# Reading the interface between a minibinder and a DUF7668 protein

The target was a DUF7668 domain-containing protein from Vibrionaceae, possibly a single domain of it. Its binding site spanned strands bearing histidines and acidic residues, a neighbouring helix, and loops offering hydrophobic patches.

Target sequence: MFKLTCLNKAEELKRYCQRWLDYLASQKFELADSLIDEANCYGQMWKKHLVFDAINDYFGDEREVKFDSCSIEVCNPKFLEAYDGTLMLDFDLMLNGELSDLTVQFEFSPVDNCMYKVSIHDIHVL

The starting design, an 85-residue minibinder: MSESEFAARLAIELGRFIDERFPGLSERQKESAAKSVSRFLRAAGDPSQDAVRKWVVRKFRLPEPDEEFDSVESWRRVVAVLAAR

Backbone model:
């Protein structure tokens, strides 16, 4: 669950997604999974299994993948606010020491005052 | 039509629509979109037309609503597959 606490929505979303990246980089996958509250509106629950499926699809095989701890600011972050109040943050994954063109599309769906449920729409080449 | 046959036809026609609607996509982007379509359909199973439209809109971060879909010939084929299930 994400709580919006200040007026700078984009920076707060970046801090949330930075925690997700840091957990992946330190191989704390259960903690990364805990940051994803729900399946997206198409039934896809983006926990560890689906994240690695997308990466395997990207490389075309199953391989050892290292998520790198890096500032989300160097990952081409893009903030968007949908007309229905959904907040969105897209950024590219740093994999095996290189910034990739594999983009994660986070969505933050309003539940009540300043509270949002977190989902991922897709992880793909945008 | 069978569930697997429906999914295969929908994936083909949706892929063609994406190629026609977004002609600037690189071959790498087209390949990735095809894989994303497959993941979407496995999860959604039997999506409504609105669900498919919304999925595409969100994937490509288009302004909502997007009225251009209805003017693209290949979108009619996507709709026909959805109607034929």
């Amino acid at each position: 669950m994400f709580k919006l606490t200040c007026l700078n929505k984009a920076e707060e979303l970046k801090r949330y997604c930075q925690r997700w990246l840091d957990y992946l980089a330190s191989q704390k996958f259960e903690l990364a999974d805990s940051l994803i509250d729900e399946a997206n509106c198409y039934g896809q629950m983006w926990k560890k299994h689906l994240v690695f499926d997308a990466i395997n699809d990207y490389f075309g095989d199953e391989r050892e993948v290292k998520f790198d701890s890096c500032s989300i600011e160097v990952c081409n972050p893009k903030f968007l606010e949908a007309y229905d109040g959904t907040l969105m943050l897209d950024f590219d994954l740093m994999l095996n020491g290189e910034l990739s063109d594999l983009t994660v599309q986070f969505e933050f769906s309003p539940v009540d005052n300043c509270m949002y449920k977190v989902s991922i729409h897709d992880i793909h080449v945008l | 039509m069978s569930e697997s046959e429906f999914a295969a036809r929908l994936a083909i026609e949706l892929g063609r629509f994406i190629d026609e609607r977004f002609p600037g996509l690189s071959e790498r982007q087209k390949e990735s979109a095809a894989k994303s379509v497959s993941r979407f359909l496995r999860a959604a199973g039997d999506p409504s037309q609105d669900a498919v439209r919304k999925w595409v809109v969100r994937k490509f971060r288009l302004p909502e609503p997007d009225e251009e879909f209805d003017s693209v010939e290949s979108w009619r084929r996507v709709v026909a597959v959805l109607a034929a299930r």

All structures and binding effects here, however plausible, were computed rather than measured.

At the start, the binder's second helix stretched from target Tyr58 and Val125 to target Tyr42. Its third helix met Tyr42 and His121 of the target, and the following loop reached target Asp90 and Glu107. Each mutant was made from the best design so far, the parent sequence, and compared with it.

## 1. Arg61→His

Taken alone, the Arg61→His mutant was predicted to bind about as tightly as the parent sequence. This loop arginine had formed salt bridges with target Asp90 and Glu107 and lain against Leu80, Met88 and Gln105. Histidine instead hydrogen-bonded to Asp90 and touched target Lys78 and Leu80. Binder Arg58 picked up a salt bridge to Asp90, which may have compensated. Arginine stayed.

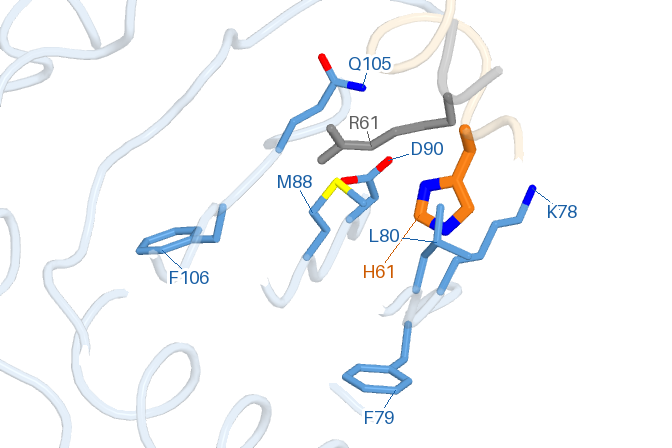
Arg61→His, with the old side chain gray, the new one orange, and target residues, including Leu80, Asp90 and Gln105, blue. Each close-up shows one of several predicted models, with close polar atoms joined by dashes; a bond that most other predictions lack is treated as absent in the text.

## 2. Glu64→Lys

Predicted binding after Glu64→Lys was, tentatively, unchanged. The loop glutamate had rested against target Tyr83, which lysine scarcely reached. Tolerance of both a charge reversal and lost packing suggested a peripheral position, and the substitution was dropped.

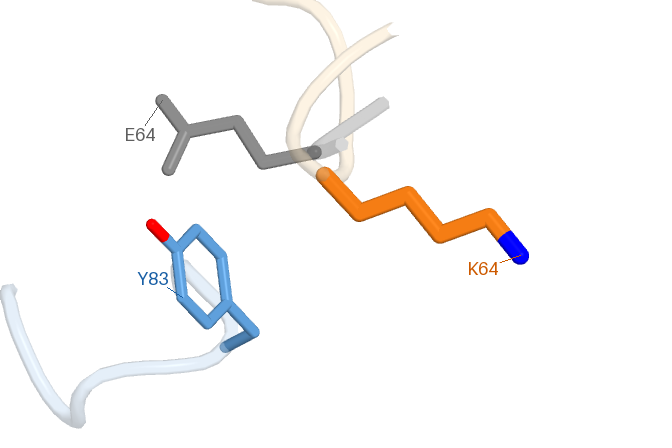
Glu64→Lys beside target Tyr83.

## 3. Ala51→Leu

Between the parent sequence and the Ala51→Leu mutant, the better predicted binder was the mutant, by far. Alanine, in the third helix, had only grazed target Tyr42, whereas leucine packed against target Cys41. Binder Ala43 also settled against Tyr42, although binder Arg39 lost hydrogen bonds. The longer hydrophobic side chain probably filled space beside this target loop that a methyl group left open. Leu51 was carried forward.

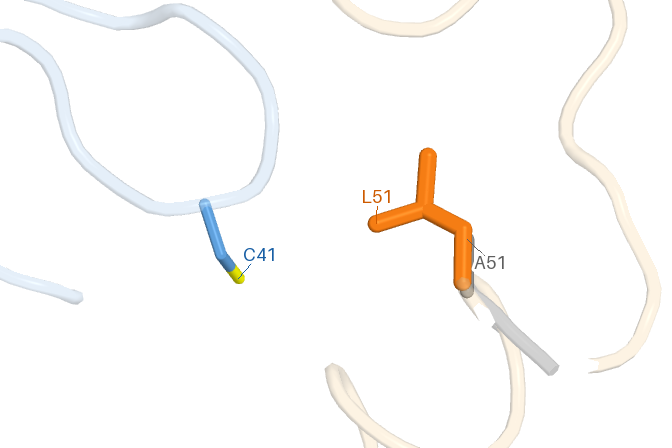
Ala51→Leu beside target Cys41.

## 4. Trp55→Val

On its own, Trp55→Val was expected to make binding much weaker than in the new parent sequence. From the third helix, tryptophan had packed against target Tyr42 and His121, with a backbone hydrogen bond to the latter. The mutant could not be placed reliably on the target, so its contacts were unknown. Valine was presumably too small to span loop and strand as the indole had.

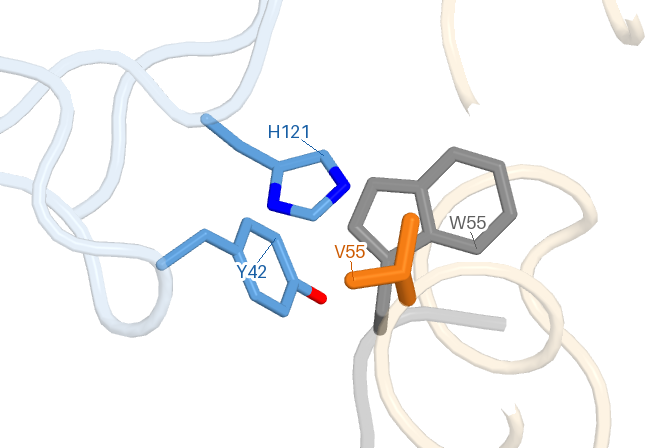
Trp55→Val with target Tyr42 and His121.

## 5. Trp55→Thr

Computed binding after Trp55→Thr fell steeply, again without a trustworthy binding mode. Threonine resembles valine in shape, and its hydroxyl offered no rescue. Loss of the broad aromatic surface could explain both results, though both replacements are also β-branched and suit helices poorly. Trp55 was retained.

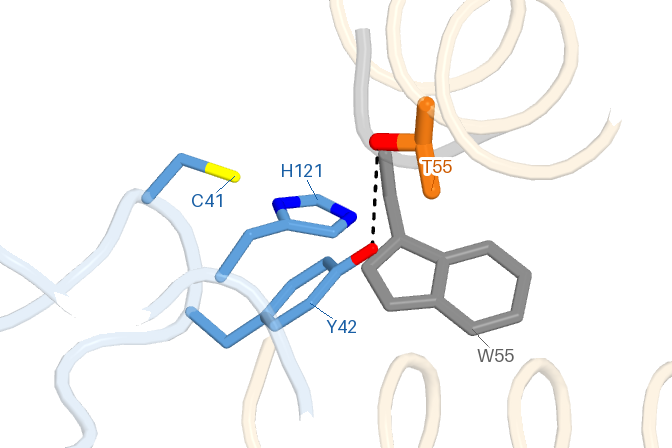
Trp55→Thr with target Cys41, Tyr42 and His121.

## 6. Ala43→Leu

Of the parent sequence and the Ala43→Leu mutant, the parent was modelled as the better binder. Leucine kept this second-helix position's contacts with target Tyr42 and Gln44, reached target Leu50, and added a backbone hydrogen bond to Gln44. Farther along the helix, however, binder Arg28 and Lys35 lost their hydrogen bonds to target Tyr58 and Asp57. The extra bulk may have nudged the helix out of position. Alanine stayed.

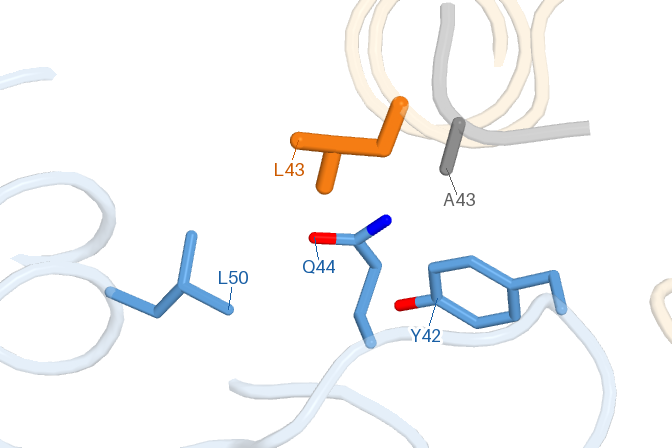
Ala43→Leu among target Tyr42, Gln44 and Leu50.

## 7. Lys59→Ser

Taken alone, the Lys59→Ser mutant was predicted to bind far more tightly than the parent sequence. Lysine, late in the third helix, had leaned on target His124 and made backbone hydrogen bonds to target Gln105 and His121. Serine kept those bonds and added a backbone bond to His124 and a side-chain bond to His121. A neutral hydrogen-bonding group probably suited these histidines better than a positive charge did. Ser59 joined Leu51 in the parent sequence.

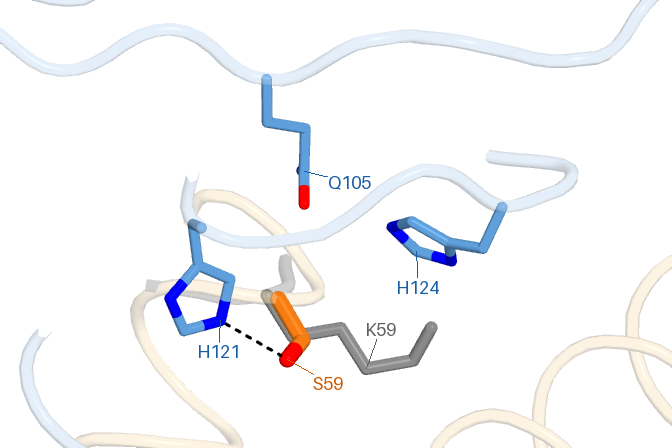
Lys59→Ser with target Gln105, His121 and His124.

## 8. Phe40→Leu

Modelled binding after Phe40→Leu appeared unchanged. Both side chains packed from the second helix onto target Tyr42, suggesting that hydrophobic contact sufficed here without an aromatic ring. With nothing gained, phenylalanine remained.

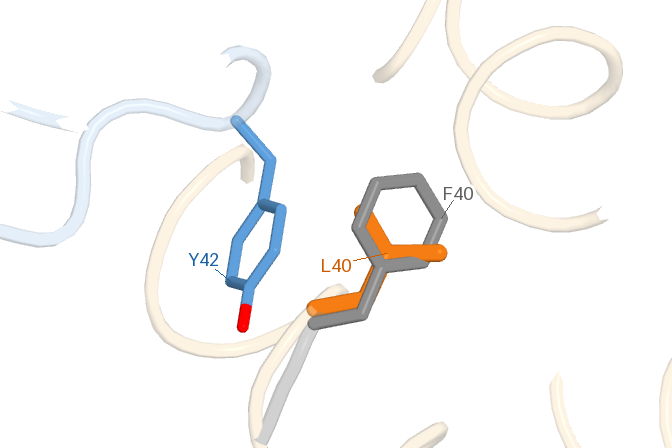
Phe40→Leu beside target Tyr42.

## 9. Ser36→Asn

Between the parent sequence and the Ser36→Asn mutant, predicted binding favored the parent. Serine, in the second helix, had hydrogen-bonded to target Asp122. Asparagine turned to target His124 instead, and binder Ser59 lost its backbone bond to that histidine. The larger amide may have sacrificed a good hydroxyl–carboxylate pairing while disturbing the neighbouring network. It was not kept.

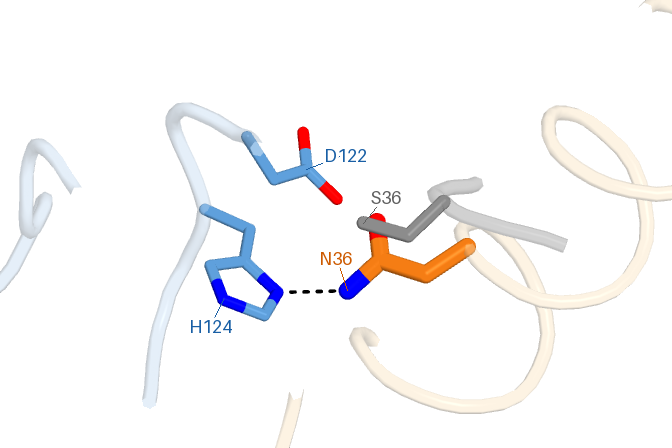
Ser36→Asn with target Asp122 and His124.

## 10. Arg61→Tyr

By itself, Arg61→Tyr was expected to weaken binding greatly. The salt bridges to target Asp90 and Glu107 disappeared as tyrosine hydrogen-bonded to Asp90 and lay against target Lys78, Leu80 and Leu126. Histidine had shed the same bridges harmlessly, albeit in an earlier parent sequence, so charge alone seemed an insufficient explanation. The larger ring perhaps displaced its neighbours: binder Arg58 lost its bridge to target Asp84, and binder Ser59 its backbone bond to target His121. Arg61 stayed.

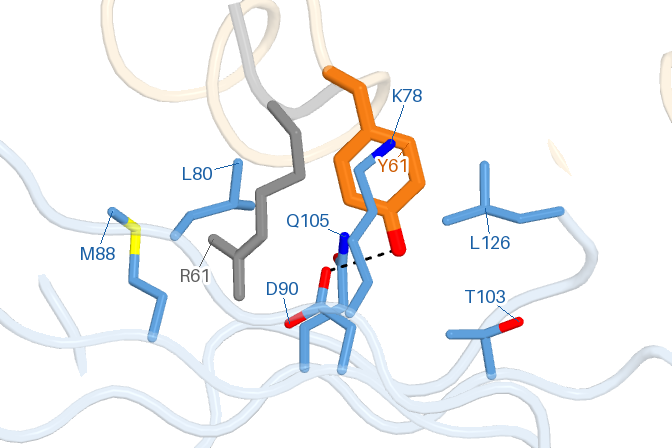
Arg61→Tyr with target residues including Lys78, Leu80, Asp90 and Leu126.

## 11. Lys54→Val

Of the parent sequence and the Lys54→Val mutant, neither was the better predicted binder. Either residue touched target Cys41 from the third helix, and no other contacts changed. Lysine probably contributed through its hydrocarbon stem, which valine could mimic. The lysine was left in place.

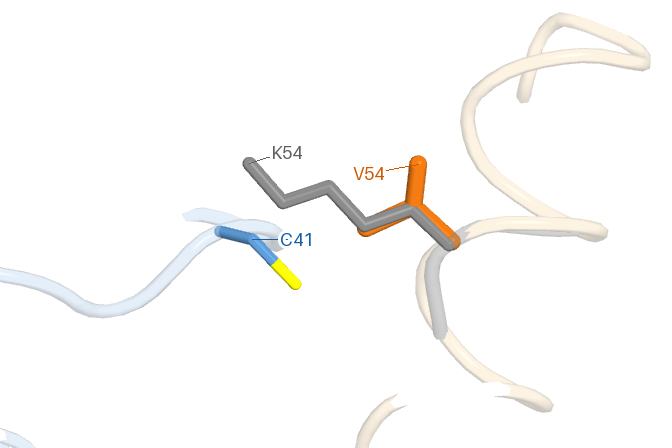
Lys54→Val beside target Cys41.

## 12. Ser59→Gln

Taken alone, the Ser59→Gln mutant was computed to bind about as well as the parent sequence. Glutamine lost the backbone bond to target His124, but its side chain packed against and hydrogen-bonded to target His121, Asp122 and His124. Serine's advantage over lysine was therefore unlikely to be just its small size. Serine and glutamine shared neutrality and a side-chain bond to His121, and either feature might have mattered. Ser59 remained.

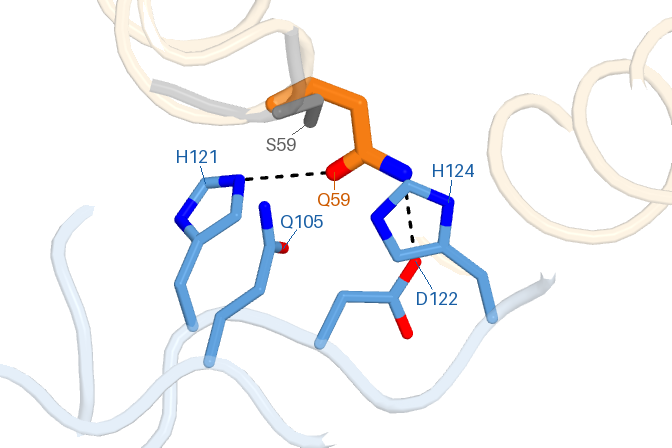
Ser59→Gln with target Gln105, His121, Asp122 and His124.

## 13. Arg58→Pro

Predicted binding after Arg58→Pro dropped sharply. Arginine had bridged to target Asp84 and Glu107 while resting on target Thr86 and His121. No dependable arrangement emerged for the mutant, leaving no new contacts to interpret. Proline lacks the backbone amide hydrogen that a helix uses and may have distorted the third helix. It was discarded.

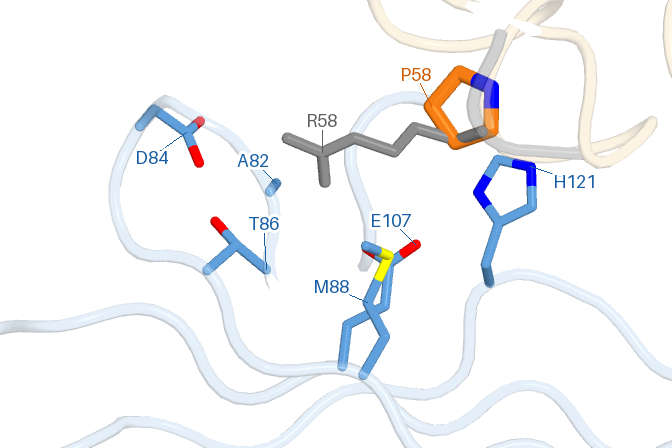
Arg58→Pro laid onto the parent sequence's pose, with target residues including Asp84, Thr86, Glu107 and His121.

## 14. Arg39→Gly

Between the parent sequence and the Arg39→Gly mutant, modelled binding favored neither. This second-helix arginine had packed against target Trp46 and formed salt bridges with target Asp57 and Asp122, while glycine merely brushed target Gln44. Binder Gln29 and Arg61 gained some packing, but the contacts did not really explain why so large a loss was tolerated. Arg39 stayed.

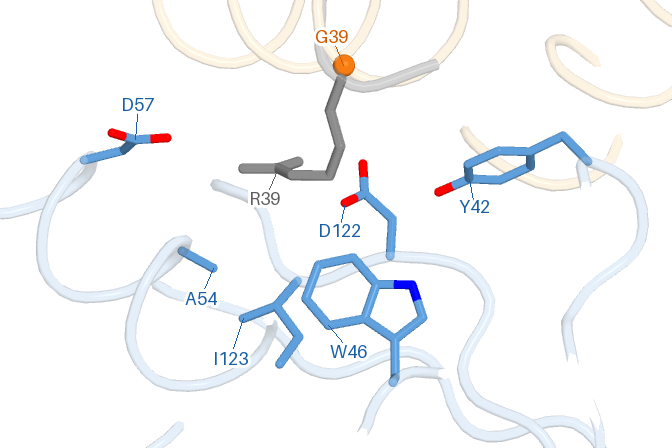
Arg39→Gly with target residues including Trp46, Asp57 and Asp122.

## 15. Arg28→Trp

On its own, Arg28→Trp was expected to leave affinity about the same. Early in the second helix, arginine had made a hydrogen bond to target Tyr58 and a salt bridge to target Asp101. Tryptophan lay against Tyr58 and target Val125 and hydrogen-bonded to Asp101, apparently an even trade of charge pairing for packing. It was not adopted.

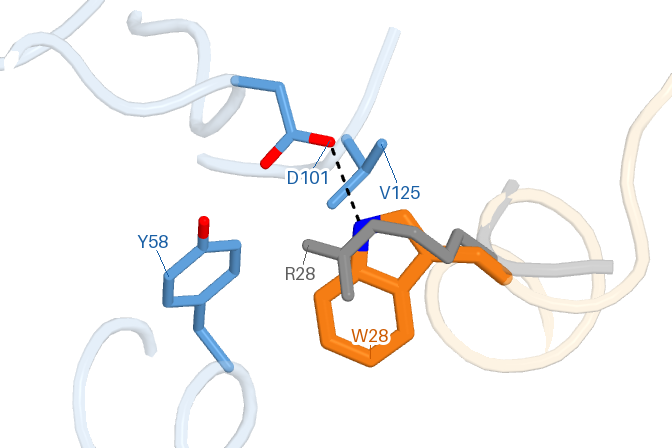
Arg28→Trp with target Tyr58, Asp101 and Val125.

## 16. Arg58→Ser

Computed binding after Arg58→Ser was, tentatively, unchanged. Serine kept contact with target His121 but lost the salt bridges to target Asp84 and Glu107. Those bridges thus looked dispensable, pointing to backbone disruption as the likelier problem with proline. The parent sequence stood.

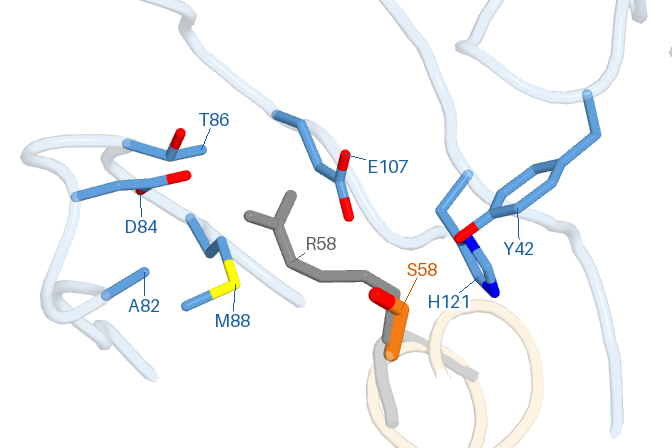
Arg58→Ser with target residues including Asp84, Glu107 and His121.

## The final design and what the target wanted

The best design carried Ala51→Leu and Lys59→Ser. It was predicted to bind far better than the starting design, with a confidently modelled interface.

Final sequence: MSESEFAARLAIELGRFIDERFPGLSERQKESAAKSVSRFLRAAGDPSQDLVRKWVVRSFRLPEPDEEFDSVESWRRVVAVLAAR

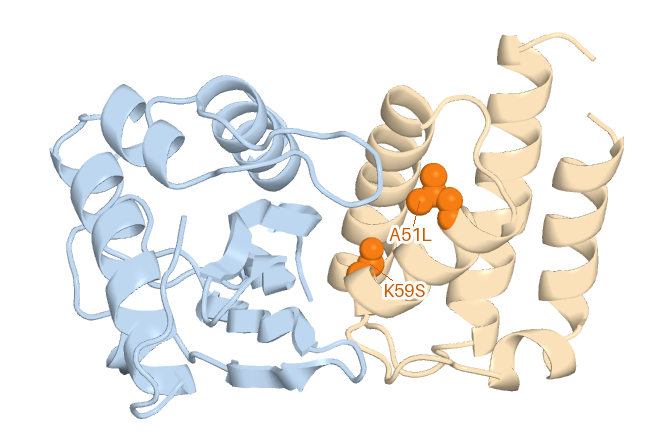
The final complex, with the target pale blue, the binder pale orange, and the Ala51→Leu and Lys59→Ser side chains as orange spheres.

The predictions favored a binder anchored by its third helix: leucine at 51 against target Cys41, tryptophan at 55 against target Tyr42, and a neutral hydrogen-bonding residue, serine or glutamine, at 59 beside target His121 and His124. On the second helix they preferred small residues, with Ser36 facing target Asp122 and Ala43 tucked against the target's Tyr42 loop. At binder position 61, arginine suited the acidic patch, as did histidine in the starting design.

Binder positions 28, 39, 40, 54, 58 and 64 each tolerated a substitution, several despite losing salt bridges, though these changes were never combined. What the predictions argued against was a small β-branched residue at 55, proline at 58, tyrosine at 61, and the added bulk of asparagine at 36 or leucine at 43.